# Mutating a minibinder against an HK97 gp10 family phage protein

The target was an HK97 gp10 family phage protein from Enterococcus, possibly a single domain of it, and the starting design was a 68-residue minibinder. All structures and binding effects described here were predicted by computation, not measured at the bench.

Target sequence: MALKKIVIQSIEKEIDNYAKKMEKIIKEEAHVKTGALRDSITIEKESDGSRLIGVDVAKLKSDPRNVGGLDYSIPYYKGHSGYTIRPRKAKALSWVGKDGKRHFAKSVYIPPHAGDPFLKRAVLRRPKL

Starting design: PSEEEEALAAELLAELRRRMRATVESSGETRPPSDPGESPGIVIRGGRLWYRIPTEVLREVYEAERAA

Modelled complex:
Amino acid sequence: MALKKIVIQSIEKEIDNYAKKMEKIIKEEAHVKTGALRDSITIEKESDGSRLIGVDVAKLKSDPRNVGGLDYSIPYYKGHSGYTIRPRKAKALSWVGKDGKRHFAKSVYIPPHAGDPFLKRAVLRRPKL
Amino acid sequence: PSEEEEALAAELLAELRRRMRATVESSGETRPPSDPGESPGIVIRGGRLWYRIPTEVLREVYEAERAA
Repeated sequence: MALKKIVIQSIEKEIDNYAKKMEKIIKEEAHVKTGALRDSITIEKESDGSRLIGVDVAKLKSDPRNVGGLDYSIPYYKGHSGYTIRPRKAKALSWVGKDGKRHFAKSVYIPPHAGDPFLKRAVLRRPKL
Repeated sequence: PSEEEEALAAELLAELRRRMRATVESSGETRPPSDPGESPGIVIRGGRLWYRIPTEVLREVYEAERAA
């Protein structure tokens, strides 16, 4: 009992430390206009002990820097054709820009994007265990 | 814990570290992705993008614990 507990606790700590290092690297690679994507990066633990490091969609959607409150993470990562963001209930879109000021628009066009595979870049930078 | 227990724990831990390192390193190196969102260790789960740290070594420890 004590031997297994000591080993499990030690390896769990090493995995958690590795996850924190990967979170930092992923945040560094998740470079976007206002930092909303970067700040949405989180660590979660699954029931089998796996660690998942990636986008907290609720946090991303609620970030005032996120135009339209959309989960843009997958289309941004994979690439997308152009699309327009329109307000759902309000008369205009409202968000906080890079200048820290609130901006308004009736619509915002998001031009085509080839993708930004920030997780792949992070994996290339992964530390040794 | 006794000196014997500490030595056994250190030896077991060293072996589990070796296996875990091999697993993590192979998950990042192997097959070329067939899909832009697919890569070793990168998954889409519950509509969310993740880097997944695999747990194969932990599974072995947990299975050994249940067998004991």

The binder had two helices with a hairpin between them. The hairpin's second strand paired with the target strand running from Arg51 to Val55, while both helices lay against the target's N-terminal helix, around Val7, Ile8 and Ile11. Each design added one mutation to the incumbent, the best design up to that point.

## 1. Arg45→Ile

Arg45→Ile left the binder about as potent as the incumbent in predicted binding. On the first strand, arginine had formed a salt bridge with target Glu46; isoleucine packed against target Leu52 instead. The nonpolar contact may have offset the lost charge pair. The starting design stayed.

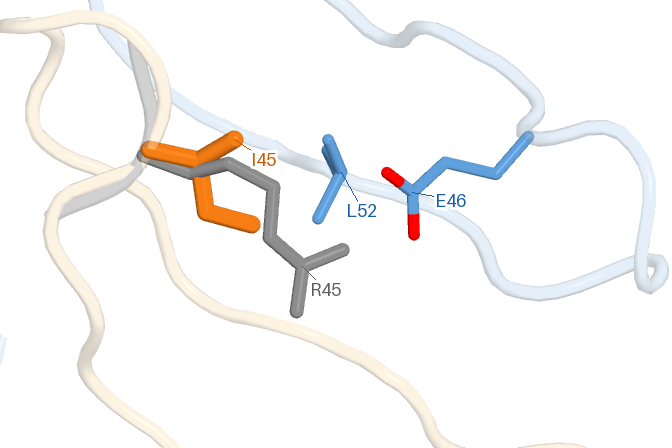
Arg45→Ile beside target Glu46 and Leu52, with the old side chain in gray, the new one in orange and target residues in blue. Dashes in these pictures mark polar contacts in a single prediction; some don't hold up in repeat predictions, and the text doesn't count them.

## 2. Leu58→Met

With Leu58→Met, predicted affinity was neither raised nor lowered. Leucine, in the second helix, had rested on target Ile11, and the longer, more flexible methionine reached Ile8 as well. Either hydrophobic side chain seemed to suit this patch, and leucine was retained.

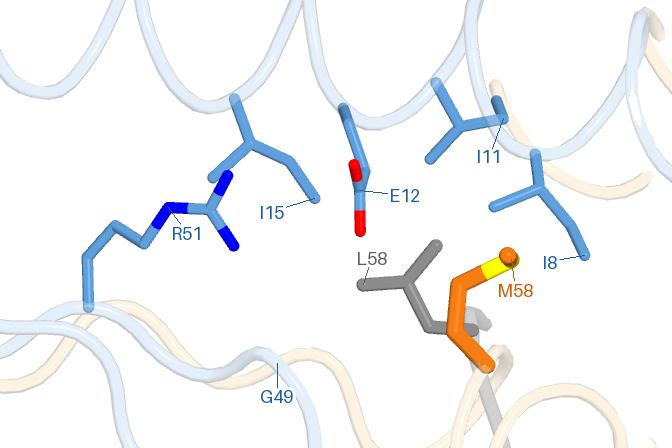
Leu58→Met among target Ile8, Ile11, Glu12 and Ile15.

## 3. Leu49→Ile

Upon Leu49→Ile, the complex was predicted to form about as readily. This second-strand position kept its packing against target Ile74, Tyr77 and Leu119, though its backbone hydrogen bonding to target Val55 disappeared. Preserving the hydrophobic contacts was apparently enough, but the mutation was not adopted.

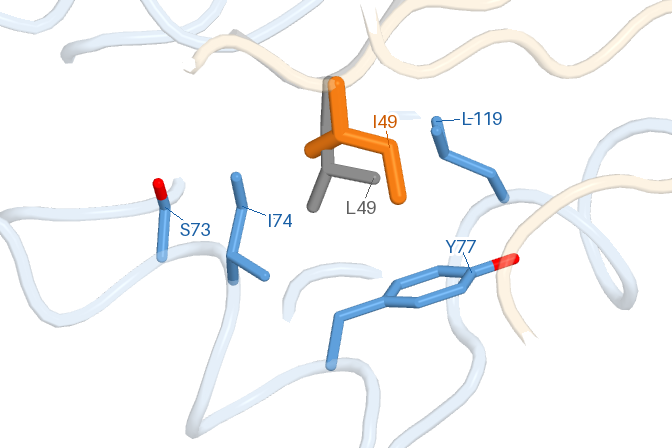
Leu49→Ile with target Ser73, Ile74, Tyr77 and Leu119.

## 4. Leu13→Ile

The Leu13→Ile variant brought no real gain or loss in computed binding. In the first helix, leucine had packed on target Ser10 and Ile11, whereas isoleucine sat on Val7 and Ser10, a small shift along the same target helix. The incumbent stood.

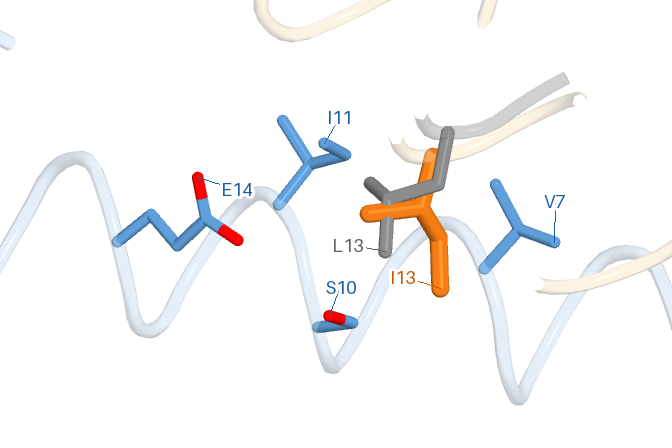
Leu13→Ile facing target Val7, Ser10, Ile11 and Glu14.

## 5. Thr55→Tyr

Thr55→Tyr made little difference to predicted potency. Threonine, in the loop after the hairpin, had hydrogen-bonded to the backbone of target Asp48 and packed on Gly49 and Ser50. Tyrosine gave up that bond but reached target Ile11 and Ile15 and hydrogen-bonded to Glu12. Losses elsewhere, including binder Glu25's bond to target Arg126, may have cancelled the benefit. Threonine stayed.

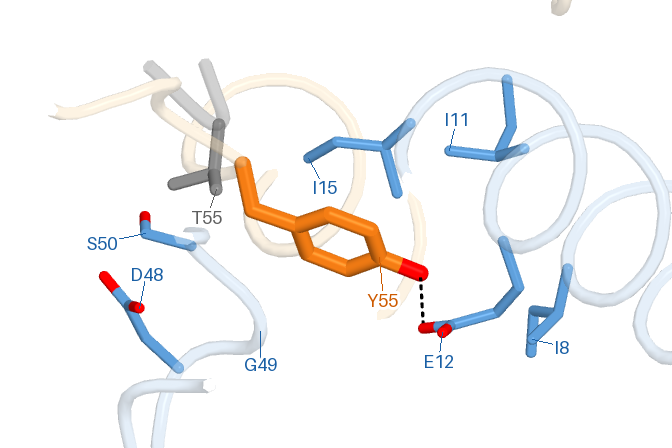
Thr55→Tyr between target Ile11, Glu12 and Ile15 and the Asp48–Ser50 segment.

## 6. Ile53→Pro

After Ile53→Pro, modelled affinity was essentially unchanged. At the end of the second strand, isoleucine had paired its backbone with target Arg51 and packed against that residue, Tyr18, Ala19 and the target's own Ile53. Proline, which has no amide hydrogen, lost the pairing and kept only target Tyr18 and Ile53. The contacts did not explain why this cost so little, and the mutation was set aside.

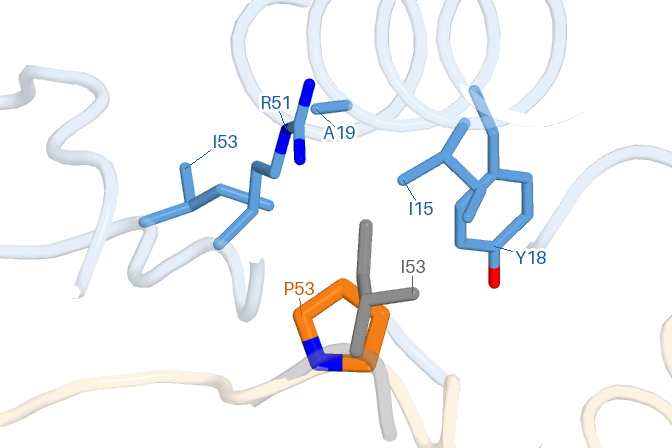
Ile53→Pro with target Ile15, Tyr18, Ala19, Arg51 and Ile53.

## 7. Arg17→Lys

With Arg17→Lys, the modelled complex formed about as readily as the incumbent's. Lysine lost arginine's packing against target Glu14 but preserved the salt bridge to it, suggesting that positive charge was what mattered at this first-helix position. The starting design remained the incumbent.

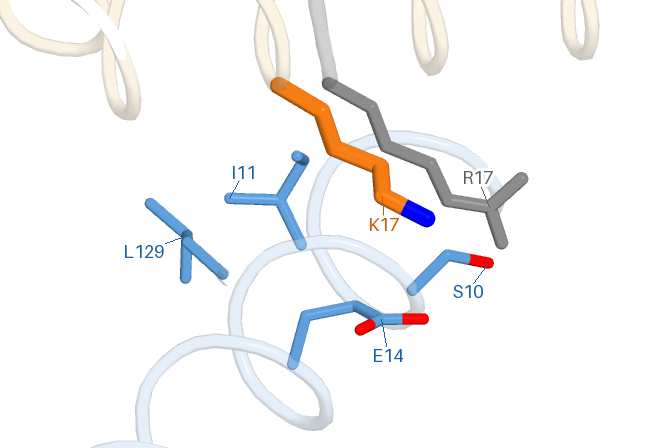
Arg17→Lys near target Ser10, Ile11, Glu14 and Leu129.

## 8. Tyr62→Glu

The Tyr62→Glu variant was predicted to bind far better, and it became the incumbent. Tyrosine, in the second helix, had hydrogen-bonded to target Glu12, while glutamate only grazed target Ile8, so the local contacts hardly explained the gain.

Elsewhere, binder Arg17 gained packing on target Ile11, binder Asp35 formed a salt bridge with target Lys78, and binder Tyr51 hydrogen-bonded to target Tyr18. Some packing was lost, including binder Val61 on target Ile8. Removing the bulky ring may have let the binder settle differently.

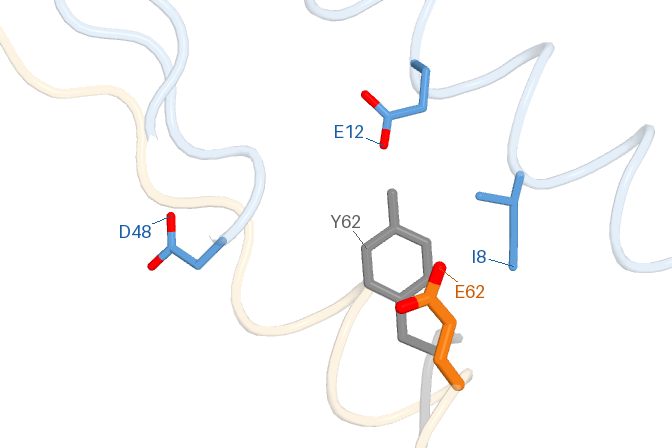
Tyr62→Glu beside target Ile8, Glu12 and Asp48.

## 9. Pro54→Ser

Pro54→Ser made the binder more potent in predicted binding and was carried forward alongside Glu62. Both proline and serine, just past the second strand, merely brushed target Ser50. Binder Gly37 gained a backbone hydrogen bond to target Tyr77, while the recently acquired Asp35 salt bridge and Tyr51 hydrogen bond disappeared. Freeing the backbone from proline's ring plausibly helped more than any contact made by serine.

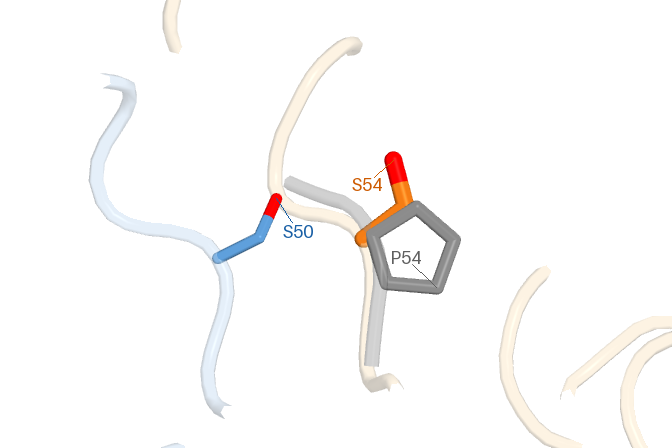
Pro54→Ser next to target Ser50.

## 10. Leu13→Ile

On the incumbent carrying Ser54 and Glu62, Leu13→Ile sharply lowered predicted affinity and was rejected. Leucine had been packing on target Val7 and Ile11; isoleucine took Val7 and Ser10. Binder Arg17 also came off target Ile11, and binder Arg59 lost its links to target Glu12 and Asp48. The same mutation had been neutral in design 4, so its cost probably depended on how the rest of the binder was seated.

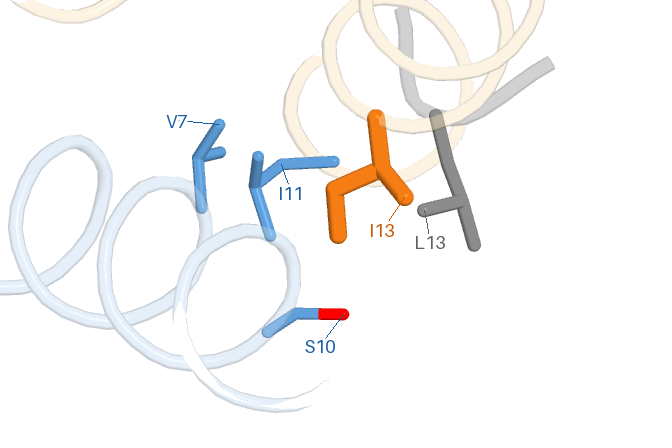
Leu13→Ile against target Val7, Ser10 and Ile11.

## 11. Glu65→Val

Upon Glu65→Val, the complex was predicted to form much less readily, and the incumbent stayed. Glutamate, late in the second helix, had lain at the edge of contact with target Met1 and Lys4. Valine packed on Lys4, but binder Arg17 left target Ile11 and binder Gly37 lost its bond to target Tyr77. Removing a negative charge near lysine, or introducing a poor helix former, could have contributed.

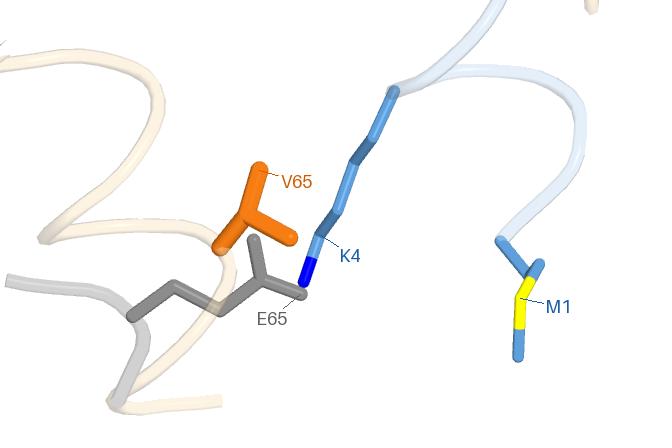
Glu65→Val near target Met1 and Lys4.

## 12. Glu25→Gln

The Glu25→Gln variant bound far worse in the prediction and was dropped. In the first helix, glutamate had held target Arg126 through a backbone hydrogen bond and a salt bridge. Glutamine kept the backbone bond but replaced the salt bridge with an ordinary hydrogen bond. Since the side chains are nearly the same shape, charge was the likely cause, although binder Arg59 also lost its salt bridge to target Glu12.

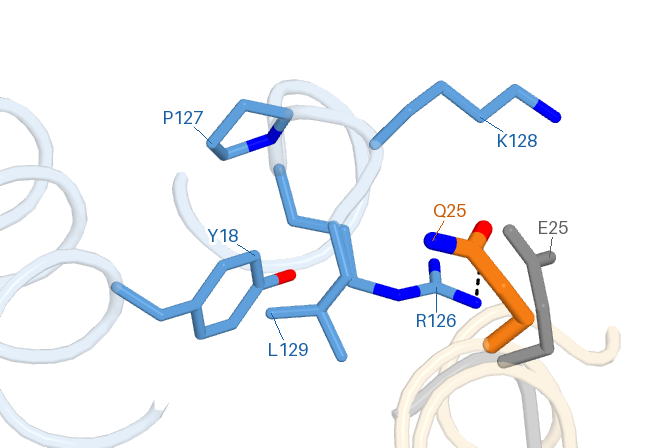
Glu25→Gln with target Tyr18 and the tail from Arg126 to Leu129.

## 13. Ile53→Pro

Ile53→Pro, this time next to Ser54, left the binder far less potent in predicted binding and was discarded. Isoleucine had packed on target Tyr18, Ala19 and Ile53 and paired with the Arg51 backbone. The variant could not be placed reliably, so it had no contacts to compare. Design 6 had tolerated losing that pairing; this incumbent perhaps relied on it more.

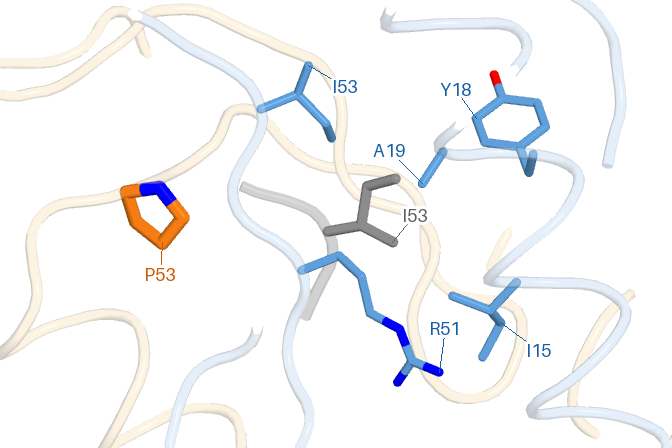
Ile53→Pro, with the variant laid onto the incumbent's pose, near target Tyr18, Ala19, Arg51 and Ile53.

## 14. Thr55→Tyr

With Thr55→Tyr on this incumbent, computed affinity fell steeply, so threonine was retained. Its hydrogen bonds to the backbone of target Asp48 and Ser50 were lost, though its own backbone still bonded to Ser50. Tyrosine reached target Ile11 and Ile15, but without the Glu12 bond seen in the neutral design 5. Binder Arg17 and Leu58 both lost target Ile11, suggesting that the ring crowded them out here.

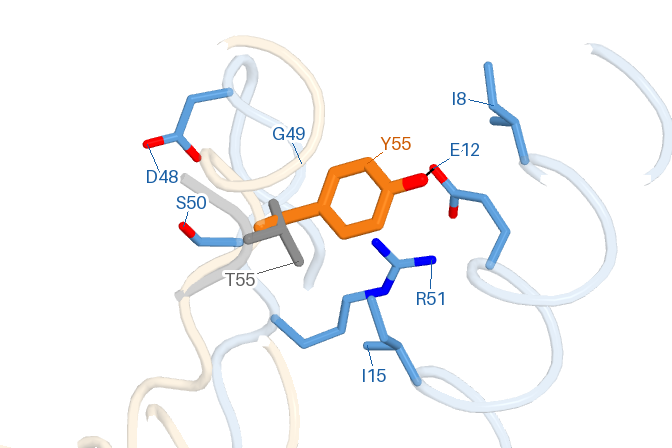
Thr55→Tyr among target Glu12, Ile15, Asp48, Gly49 and Ser50.

## 15. Tyr51→Lys

After Tyr51→Lys, the modelled complex formed far less readily, and the mutation was rejected. In the middle of the second strand, tyrosine had packed on target Met22 and Val123. Lysine kept Val123 and the backbone pairing with target Ile53 but lost Met22. A slender, charged side chain was probably a poor substitute for a ring in this hydrophobic site.

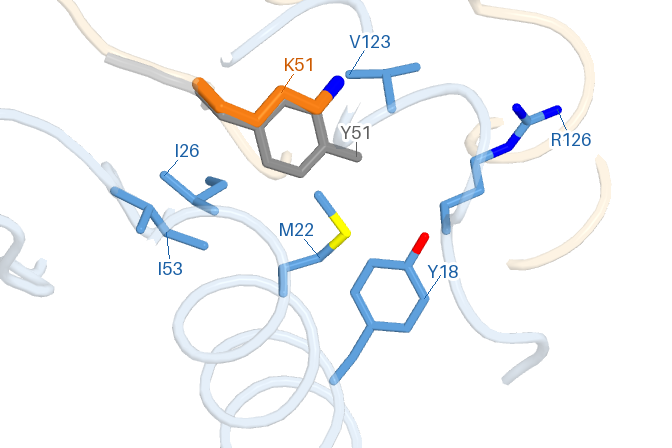
Tyr51→Lys among target Tyr18, Met22, Ile26, Ile53 and Val123.

## 16. Gly47→Met

The Gly47→Met variant was predicted to bind much worse and was not kept. Glycine sat in the hairpin turn, lightly touching target Val57, Asp71 and Ile74. No trustworthy placement emerged with methionine. Tight turns often need backbone angles that favor glycine, so the hairpin itself may have suffered.

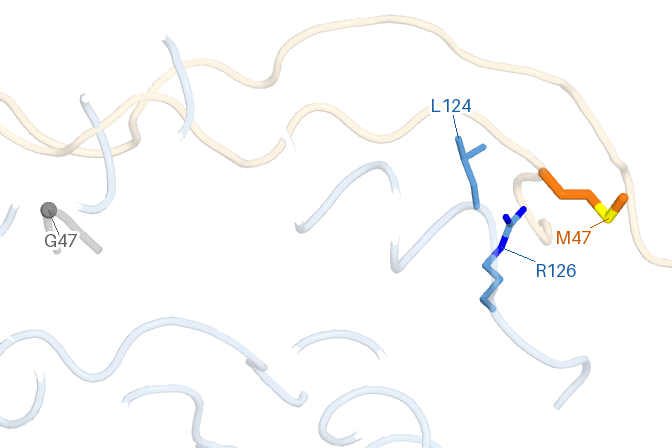
Gly47→Met, with the variant laid onto the incumbent's pose, shown with target Leu124 and Arg126.

## The final design

The best was design 9, carrying Tyr62→Glu and Pro54→Ser. It was predicted to bind far better than the start, with a confidently modelled interface.

Final sequence: PSEEEEALAAELLAELRRRMRATVESSGETRPPSDPGESPGIVIRGGRLWYRISTEVLREVEEAERAA

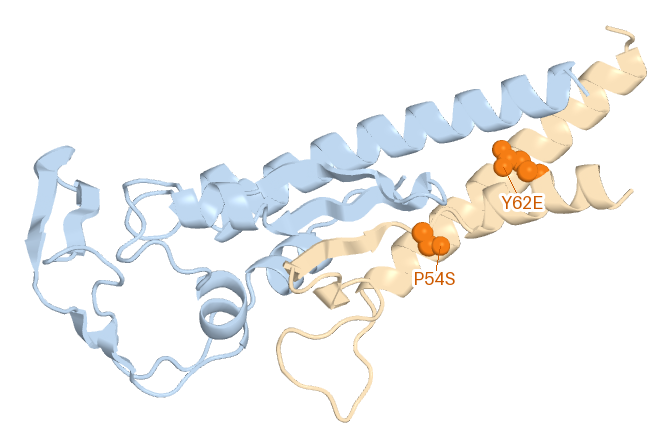
The final complex, with the target in pale blue, the binder in pale orange and the side chains that differ from the start as orange spheres.

## What this target wants from a binder

The predictions favor a hairpin paired with the target's Arg51–Val55 strand, with glycine at binder position 47 in the turn. Along the pairing strand, they favor an aliphatic residue at 49 facing target Tyr77 and Leu119, tyrosine at 51 against Met22 and Val123, and isoleucine at 53 against Tyr18 and Ala19. Serine at 54 and threonine at 55 suited the following loop.

On the binder's helices, they favor leucine at 13 and leucine or methionine at 58 to cover target Ile11, a positive charge at 17 for target Glu14, and a negative charge at 25 for target Arg126. Glutamate was preferred at 62 and 65, despite making little direct contact.

In the improved design, the predictions argue against proline at 53 or 54, tyrosine at 55 or 62, lysine at 51, methionine at 47, isoleucine at 13 and the uncharged replacements tried at 25 and 65. Several mutations that looked harmless at the start proved costly later, so the tolerance seen at 17, 45, 49 and 58, tested only on the starting design, should not be assumed to carry over.